Side-chain replacements in a minibinder against a winged helix protein

The target was the winged helix DNA-binding protein from Sulfolobus tengchongensis.

Target sequence: MSFVLSEHAKRKVLTEVQERVLLVLSDEFLTVTQVIDLTKTNSSAVLKAINELKEMGLIEEEREKEFPRRRFVKLTEKGKIVAQYLKEIDKILNEQS

Starting binder sequence: GVEEYLERNPDLLVYLRVMEEKVGVDEYREYMRAIRRAVENGDREALDRLQDEVERRVDRWLAENQ

Modelled complex:
């Protein structure tokens, strides 16, 4: 067995709220209010998660150009892939027997 | 009125609630007064500016706090 330095597992780690947001989103746009309702999570946590997921390139937002300039979010292609893996992990973790 | 504006912009209402609960009630009240005034004046430019300011303020708080 070769000696391996593993200090470099510096991958991004998703928070529970970030995962909830990814799991309720799809390739269709939702408002922030809809995401809050679907995740059943407090507003400040969801807003923080949305901002972080956008920085990570996992969701994208679109803002209407016309008044009142509503904000919509959906999964990116990368976000859809991550969400698919989260669903598979969730299935495995919740399997009985 | 201001109620109708906020009903048409529920995400802004979410930001305003977070401002009131987390950032500070005095700052929330200042923004609410300004928004109400802008609605009464039909001042869309002010409404757009105020929305951006509220969002930026809340986003700053979120970035600085756990």
């Amino acid at each position: 067995m070769s000696f391996v330095l593993s200090e470099h597992a510096k991958r991004k780690v998703l928070t529970e709220v970030q995962e909830r947001v990814l799991l309720v989103l799809s390739d269709e746009f939702l408002t922030v209010t809809q995401v809050i309702d679907l995740t059943k999570t407090n507003s400040s946590a969801v807003l923080k998660a949305i901002n972080e997921l956008k920085e990570m390139g996992l969701i994208e937002e679109e803002r209407e150009k016309e008044f009142p300039r509503r904000r919509f979010v959906k999964l990116t292609e990368k976000g859809k892939i991550v969400a698919q893996y989260l669903k598979e992990i969730d299935k495995i973790l919740n399997e009985q027997s | 009125g201001v109620e109708e504006y906020l009903e048409r912009n529920p995400d802004l209402l979410v930001y305003l609630r977070v401002m009131e609960e987390k950032v500070g009630v005095d700052e929330y009240r200042e923004y609410m007064r300004a928004i109400r005034r802008a609605v009464e004046n039909g001042d869309r430019e002010a409404l757009d500016r105020l929305q951006d300011e509220v969002e930026r303020r809340v986003d700053r708080w979120l970035a600085e706090n756990q």

All structures and effects on binding described here were computed, and none was measured.

The first design carried p.Leu62Met, and its predicted binding outlook was negative. Leu62, in the binder's fourth helix, had rested against target Ser44, Leu47 and Lys48, with a backbone hydrogen bond to Lys48. Methionine kept only the packing against Leu47 and Lys48. Elsewhere, binder Asp48 lost its salt bridge to target Arg69, and binder Asn65 its hydrogen bond to target Lys48. A flexible, unbranched chain probably filled this site less snugly.

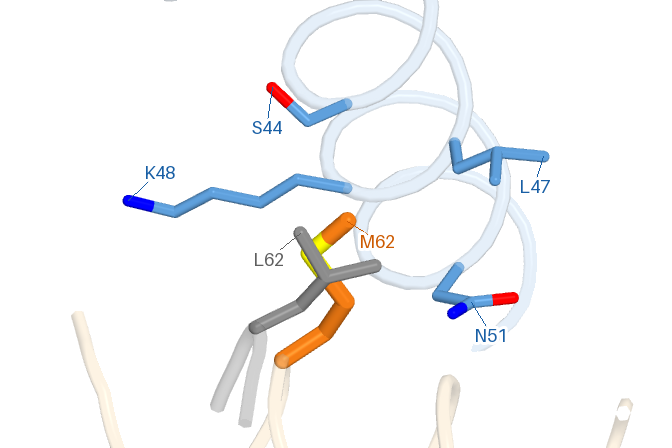
The p.Leu62Met site with target Ser44, Leu47, Lys48 and Asn51, showing the old side chain in gray, the new one in orange and target residues in blue. In every panel, a dashed line is a polar contact in that particular model; the description keeps to bonds found in a majority of the models.

Introduced into the starting binder, p.Arg8Ala + p.Val14Ile was a predicted improvement for binding. In the first helix, alanine still touched target Phe67, as arginine had. In the second, isoleucine kept valine's contact with target Ile36, and its extra carbon brought Thr33 within reach. Binder Asn9 also settled against Phe67, while binder Asp11 left target Val32 and Thr33 to hydrogen-bond with the backbone of Arg71. Neither replacement could be credited alone, and both were carried forward in what became the current lead.

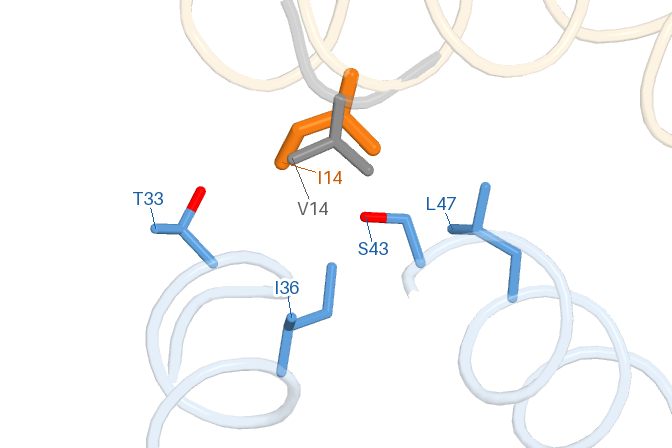
The p.Val14Ile site with target Thr33, Ile36, Ser43 and Leu47.

Predicted affinity for the p.Leu62Val variant went down relative to the current lead. Of leucine's three target partners, valine reached only Lys48, and the binder's Asp48 again lost its salt bridge. Valine is hydrophobic but one carbon shorter, which suggested that reach mattered here as well as nonpolar character.

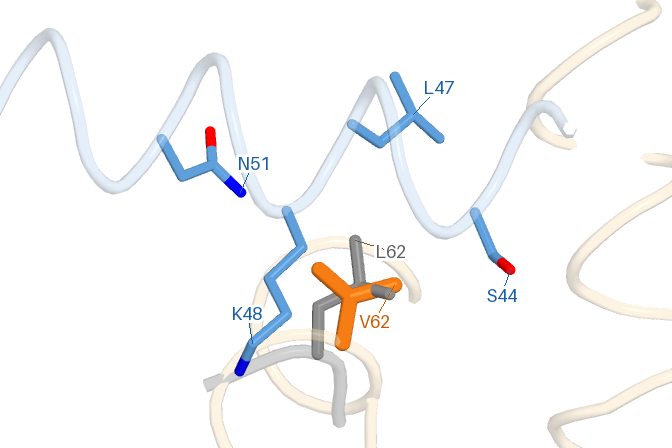
The p.Leu62Val site with target Ser44, Leu47, Lys48 and Asn51.

For p.Tyr15His + p.Leu62Thr, the predicted outlook was strongly negative. In the second helix, histidine preserved tyrosine's packing against target Leu47 and Arg71 and its hydrogen bond to Arg71. Threonine formed a hydrogen bond to target Asn51 but, like valine, lost Ser44 and Leu47. That lost packing was a plausible cause, although the two replacements were not tested separately.

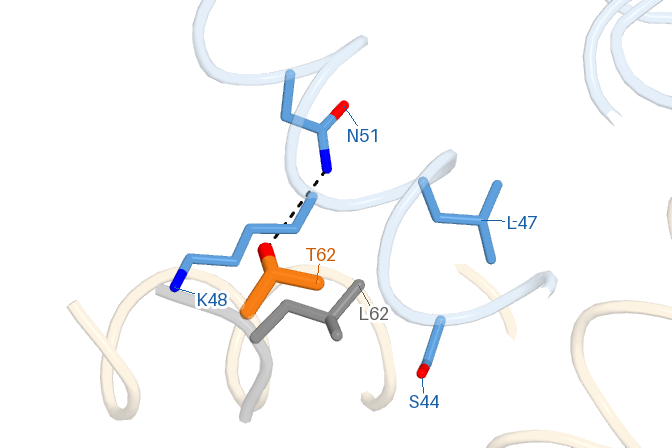
The p.Leu62Thr site with target Ser44, Leu47, Lys48 and Asn51.

In the current lead, p.Glu30Arg was predicted to be a neutral change and was not kept. Neither side chain at this third-helix position made lasting contact with the target, which probably explained why reversing the charge mattered so little. Binder Asp48 lost its salt bridge here too, so that loss did not always signal a poorer design.

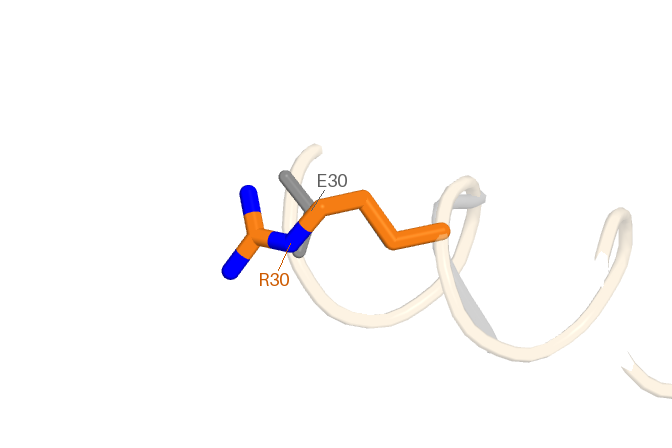
The p.Glu30Arg site, with no target residue near enough to draw.

Predicted affinity for the p.Tyr15Leu + p.Leu62Tyr variant fell sharply, and the binder docked differently. Leu15 retained target Leu47 but lost Arg71. Tyr62 left leucine's site altogether, lying against target Ile36 and hydrogen-bonding to Asp37. With two replacements and a new pose, the loss could not be traced to any one contact.

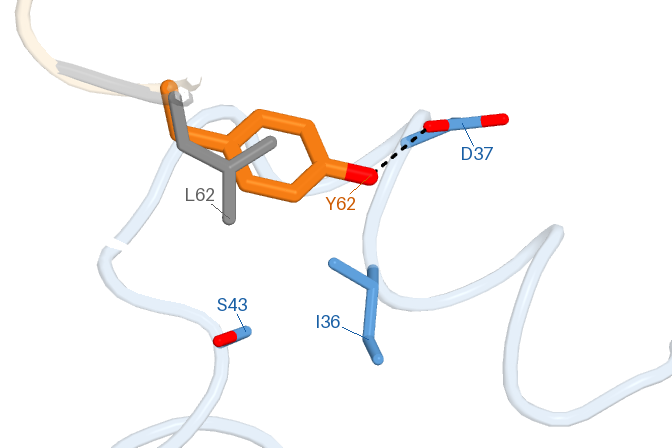
The p.Leu62Tyr site with target Ile36, Asp37 and Ser43, the old binder overlaid on the new pose.

The p.Lys22Met + p.Leu62Tyr design also had a much poorer predicted outlook than the current lead. Binder Lys22, in the second helix, had only grazed target Ser44, and methionine made no steady contact. This time Tyr62 stayed in place, hydrogen-bonding to Ser44 and packing against target Leu47, Lys48 and Asn51, but binder Ala8 and Asn9 came away from target Phe67. The bulky ring may have shifted the whole binder, though the methionine's share was unknown.

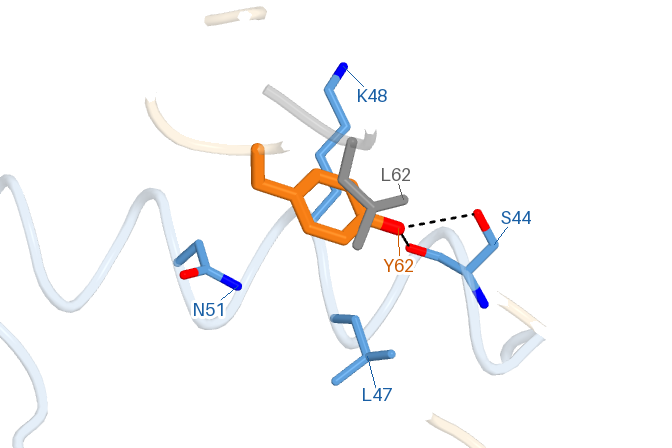
The p.Leu62Tyr site with target Ser44, Leu47, Lys48 and Asn51.

Introduced alone, p.Lys22His made little difference to predicted binding, and the current lead stood. Histidine brushed target Ser44 just as lysine had, consistent with a peripheral position that did not need a full positive charge.

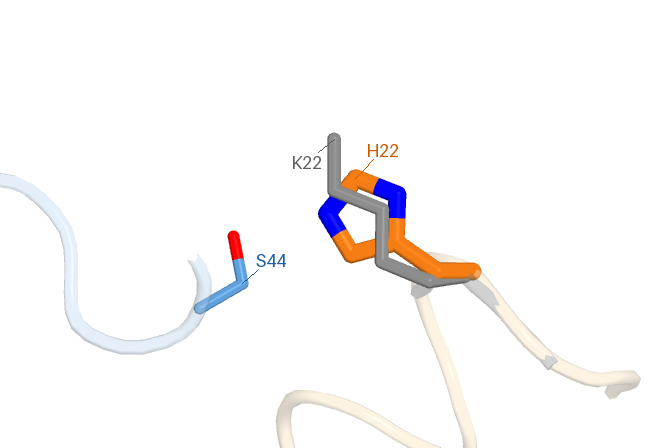
The p.Lys22His site with target Ser44.

Predicted affinity for the p.Gln51Ile variant dropped steeply. In the fourth helix, both glutamine and isoleucine made only glancing contact with target Arg63 and Pro68, so the local contacts did not explain the result. Farther off, binder Asn9 lost target Phe67, and binder Asp11 moved from target Arg71 back to Val32 and Thr33, hinting at a change in how the binder sat.

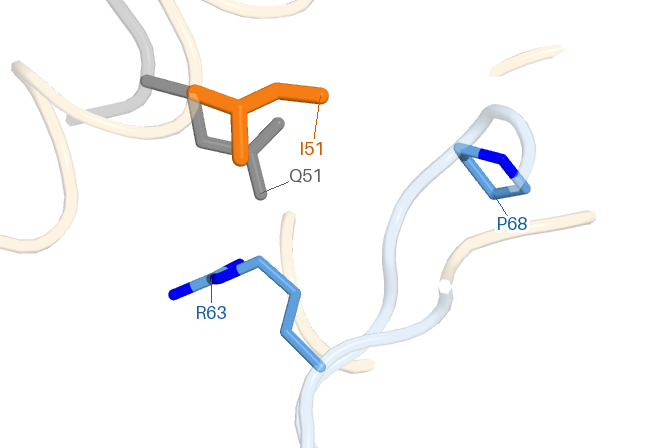
The p.Gln51Ile site with target Arg63 and Pro68.

With p.Asp11Tyr + p.Asp52Tyr, the predicted outlook was strongly negative. Binder Asp11 had hydrogen-bonded to the backbone of target Arg71, and Asp52, in the fourth helix, had formed a salt bridge with target Arg69. The variant could not be placed on the target with confidence, so its contacts were unknown. Exchanging two small acids for large neutral rings probably suited this arginine-rich surface poorly, but either replacement could have been responsible.

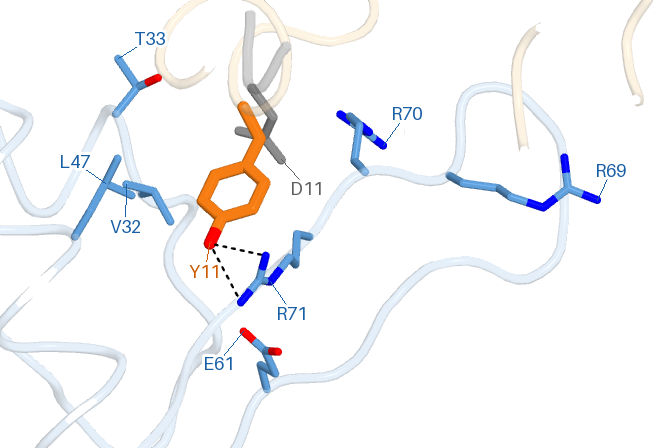
The p.Asp11Tyr site with target residues including Val32, Thr33, Arg69, Arg70 and Arg71.

Introduced into the current lead, p.Glu55Tyr was a large predicted setback. Glu55, in the fourth helix, had formed a salt bridge with Arg63 on a target strand. Tyrosine, lacking the charge, lay against target Arg71 instead. Binder Asp52 picked up a salt bridge to Arg63, but this apparently did not compensate.

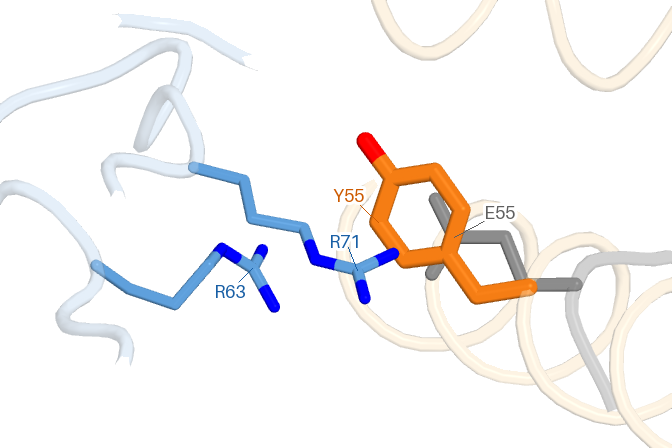
The p.Glu55Tyr site with target Arg63 and Arg71.

Predicted affinity for the p.Gln51Asn variant went down. The shorter amide still skimmed target Pro68 but no longer reached Arg63, and binder Ala8 and Asn9 lost target Phe67. Both replacements of Gln51 had thus loosened the hold on Phe67, suggesting that glutamine helped position the binder despite touching the target so lightly.

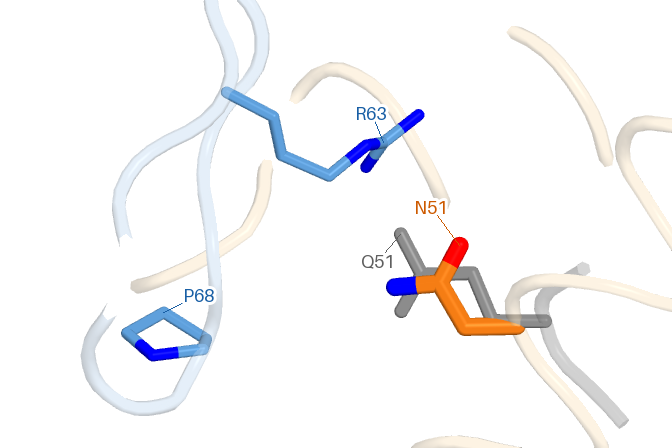
The p.Gln51Asn site with target Arg63 and Pro68.

For p.Asp11Glu, the predicted outlook was neutral. The longer acid kept the hydrogen bond to the backbone of target Arg71, added one to the backbone of Val32, and packed against Val32, Arg70 and Arg71. The added contacts brought no evident gain, perhaps because a more flexible chain costs more to hold still. The current lead kept aspartate.

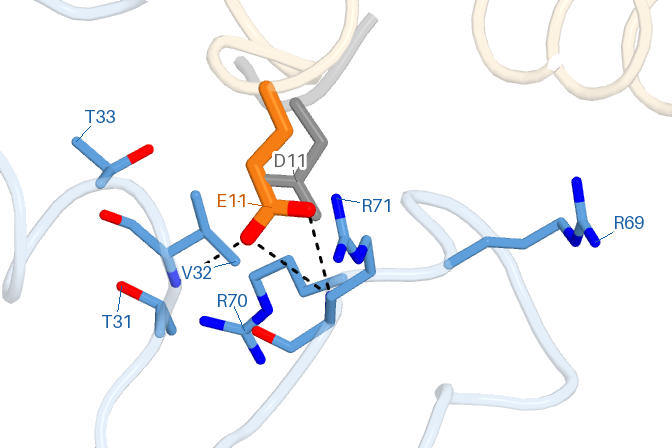
The p.Asp11Glu site with target Val32, Thr33, Arg70 and Arg71 among those drawn.

In the next design, p.Asp48Leu was a predicted setback. This fourth-helix aspartate had packed against target Arg69 and paired with its charge. Leucine touched both Arg69 and Phe67 but could form no salt bridge. Binder Asp52 lost its own bridge to Arg69, and binder Ala8 and Asn9 left Phe67. The leucine may have competed for that ring while leaving the arginine without an acidic partner.

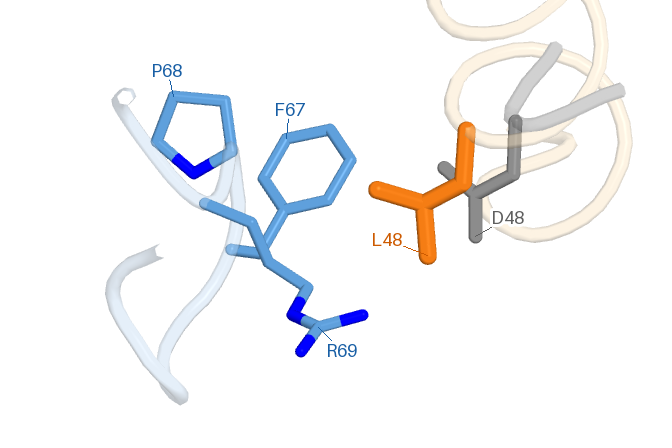
The p.Asp48Leu site with target Phe67, Pro68 and Arg69.

Predicted affinity for the p.Glu55Met variant went down. Methionine, similar in length to glutamate but uncharged, only brushed target Arg63, and binder Asp52 again took up the salt bridge. Together with the tyrosine result, this pointed to a need for negative charge at position 55 itself.

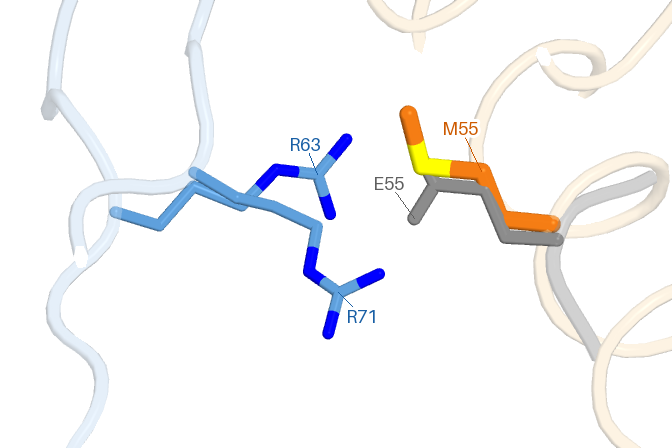
The p.Glu55Met site with target Arg63 and Arg71.

The predicted outlook for p.Asn65Asp was positive, and this design became the current lead. Asn65, in the binder's C-terminal loop, had made a backbone hydrogen bond with target Lys48, whereas aspartate had no steady partner. Binder Asp52 gained a salt bridge to target Arg63. Extra negative charge may have helped at a distance from this basic surface, but the local contacts did not account for the gain.

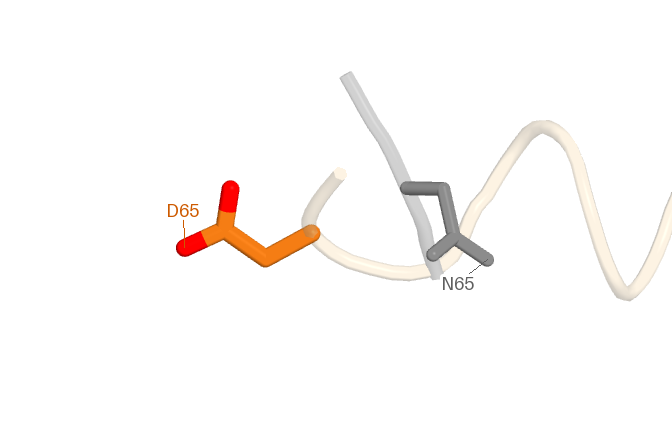
The p.Asn65Asp site, with no target residue near enough to draw.

Introduced into that binder, p.Tyr15Val was a predicted improvement and was kept. Tyrosine had packed against target Leu47 and Arg71 and hydrogen-bonded to Arg71. Valine only grazed Leu47, and binder Asp52 lost its new bridge to target Arg63, so the contacts offered no explanation. Tyrosine was evidently dispensable. The histidine and leucine tried here earlier had both accompanied replacements of Leu62, so they said little about position 15 alone.

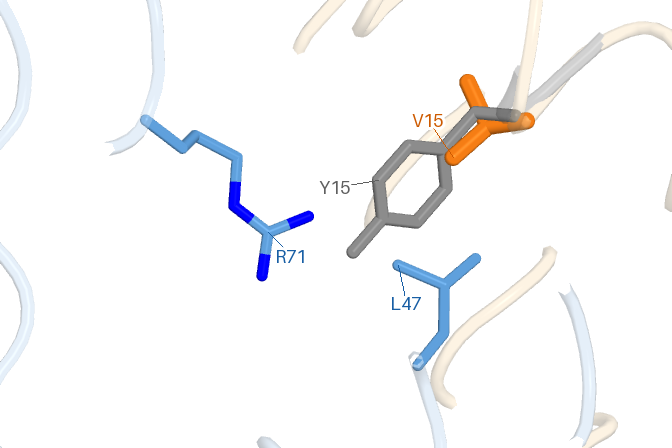
The p.Tyr15Val site with target Leu47 and Arg71.

The best design overall was therefore p.Arg8Ala + p.Val14Ile + p.Tyr15Val + p.Asn65Asp. It was predicted to bind far better than the starting binder, with a confidently modelled interface.

Final binder sequence: GVEEYLEANPDLLIVLRVMEEKVGVDEYREYMRAIRRAVENGDREALDRLQDEVERRVDRWLAEDQ

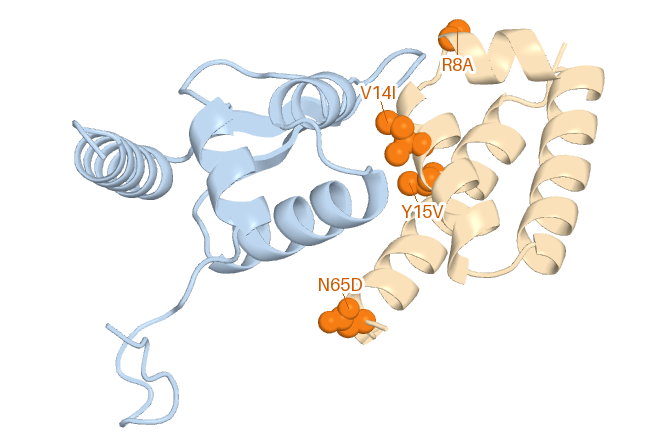
The final complex, with the target in pale blue, the binder in pale orange and side chains that differ from the start as orange spheres.

Against the target's helices, the predictions favored aliphatic side chains of the right size: binder Leu62 on Ser44, Leu47 and Lys48, and Ile14 on Thr33 and Ile36. Binder Val18 on target Ser43 and Ser44, and Asp59 hydrogen-bonded to target Asn51, also contributed contacts but were never varied. In the target's loop, Phe67 was held by binder Tyr5, Ala8 and Asn9. The target's arginines were best met with acids: Glu55 for Arg63, Asp48 and Asp52 for Arg69, and aspartate or glutamate at position 11 for the backbone of Arg71.

The predictions also favored valine over tyrosine at binder position 15, glutamine at 51 and aspartate at 65, while positions 22 and 30 tolerated the single replacements tried. They argued against shorter, bulkier or unbranched substitutes for Leu62, and against trading the interface acids for hydrophobic or aromatic side chains, even where these made new contacts.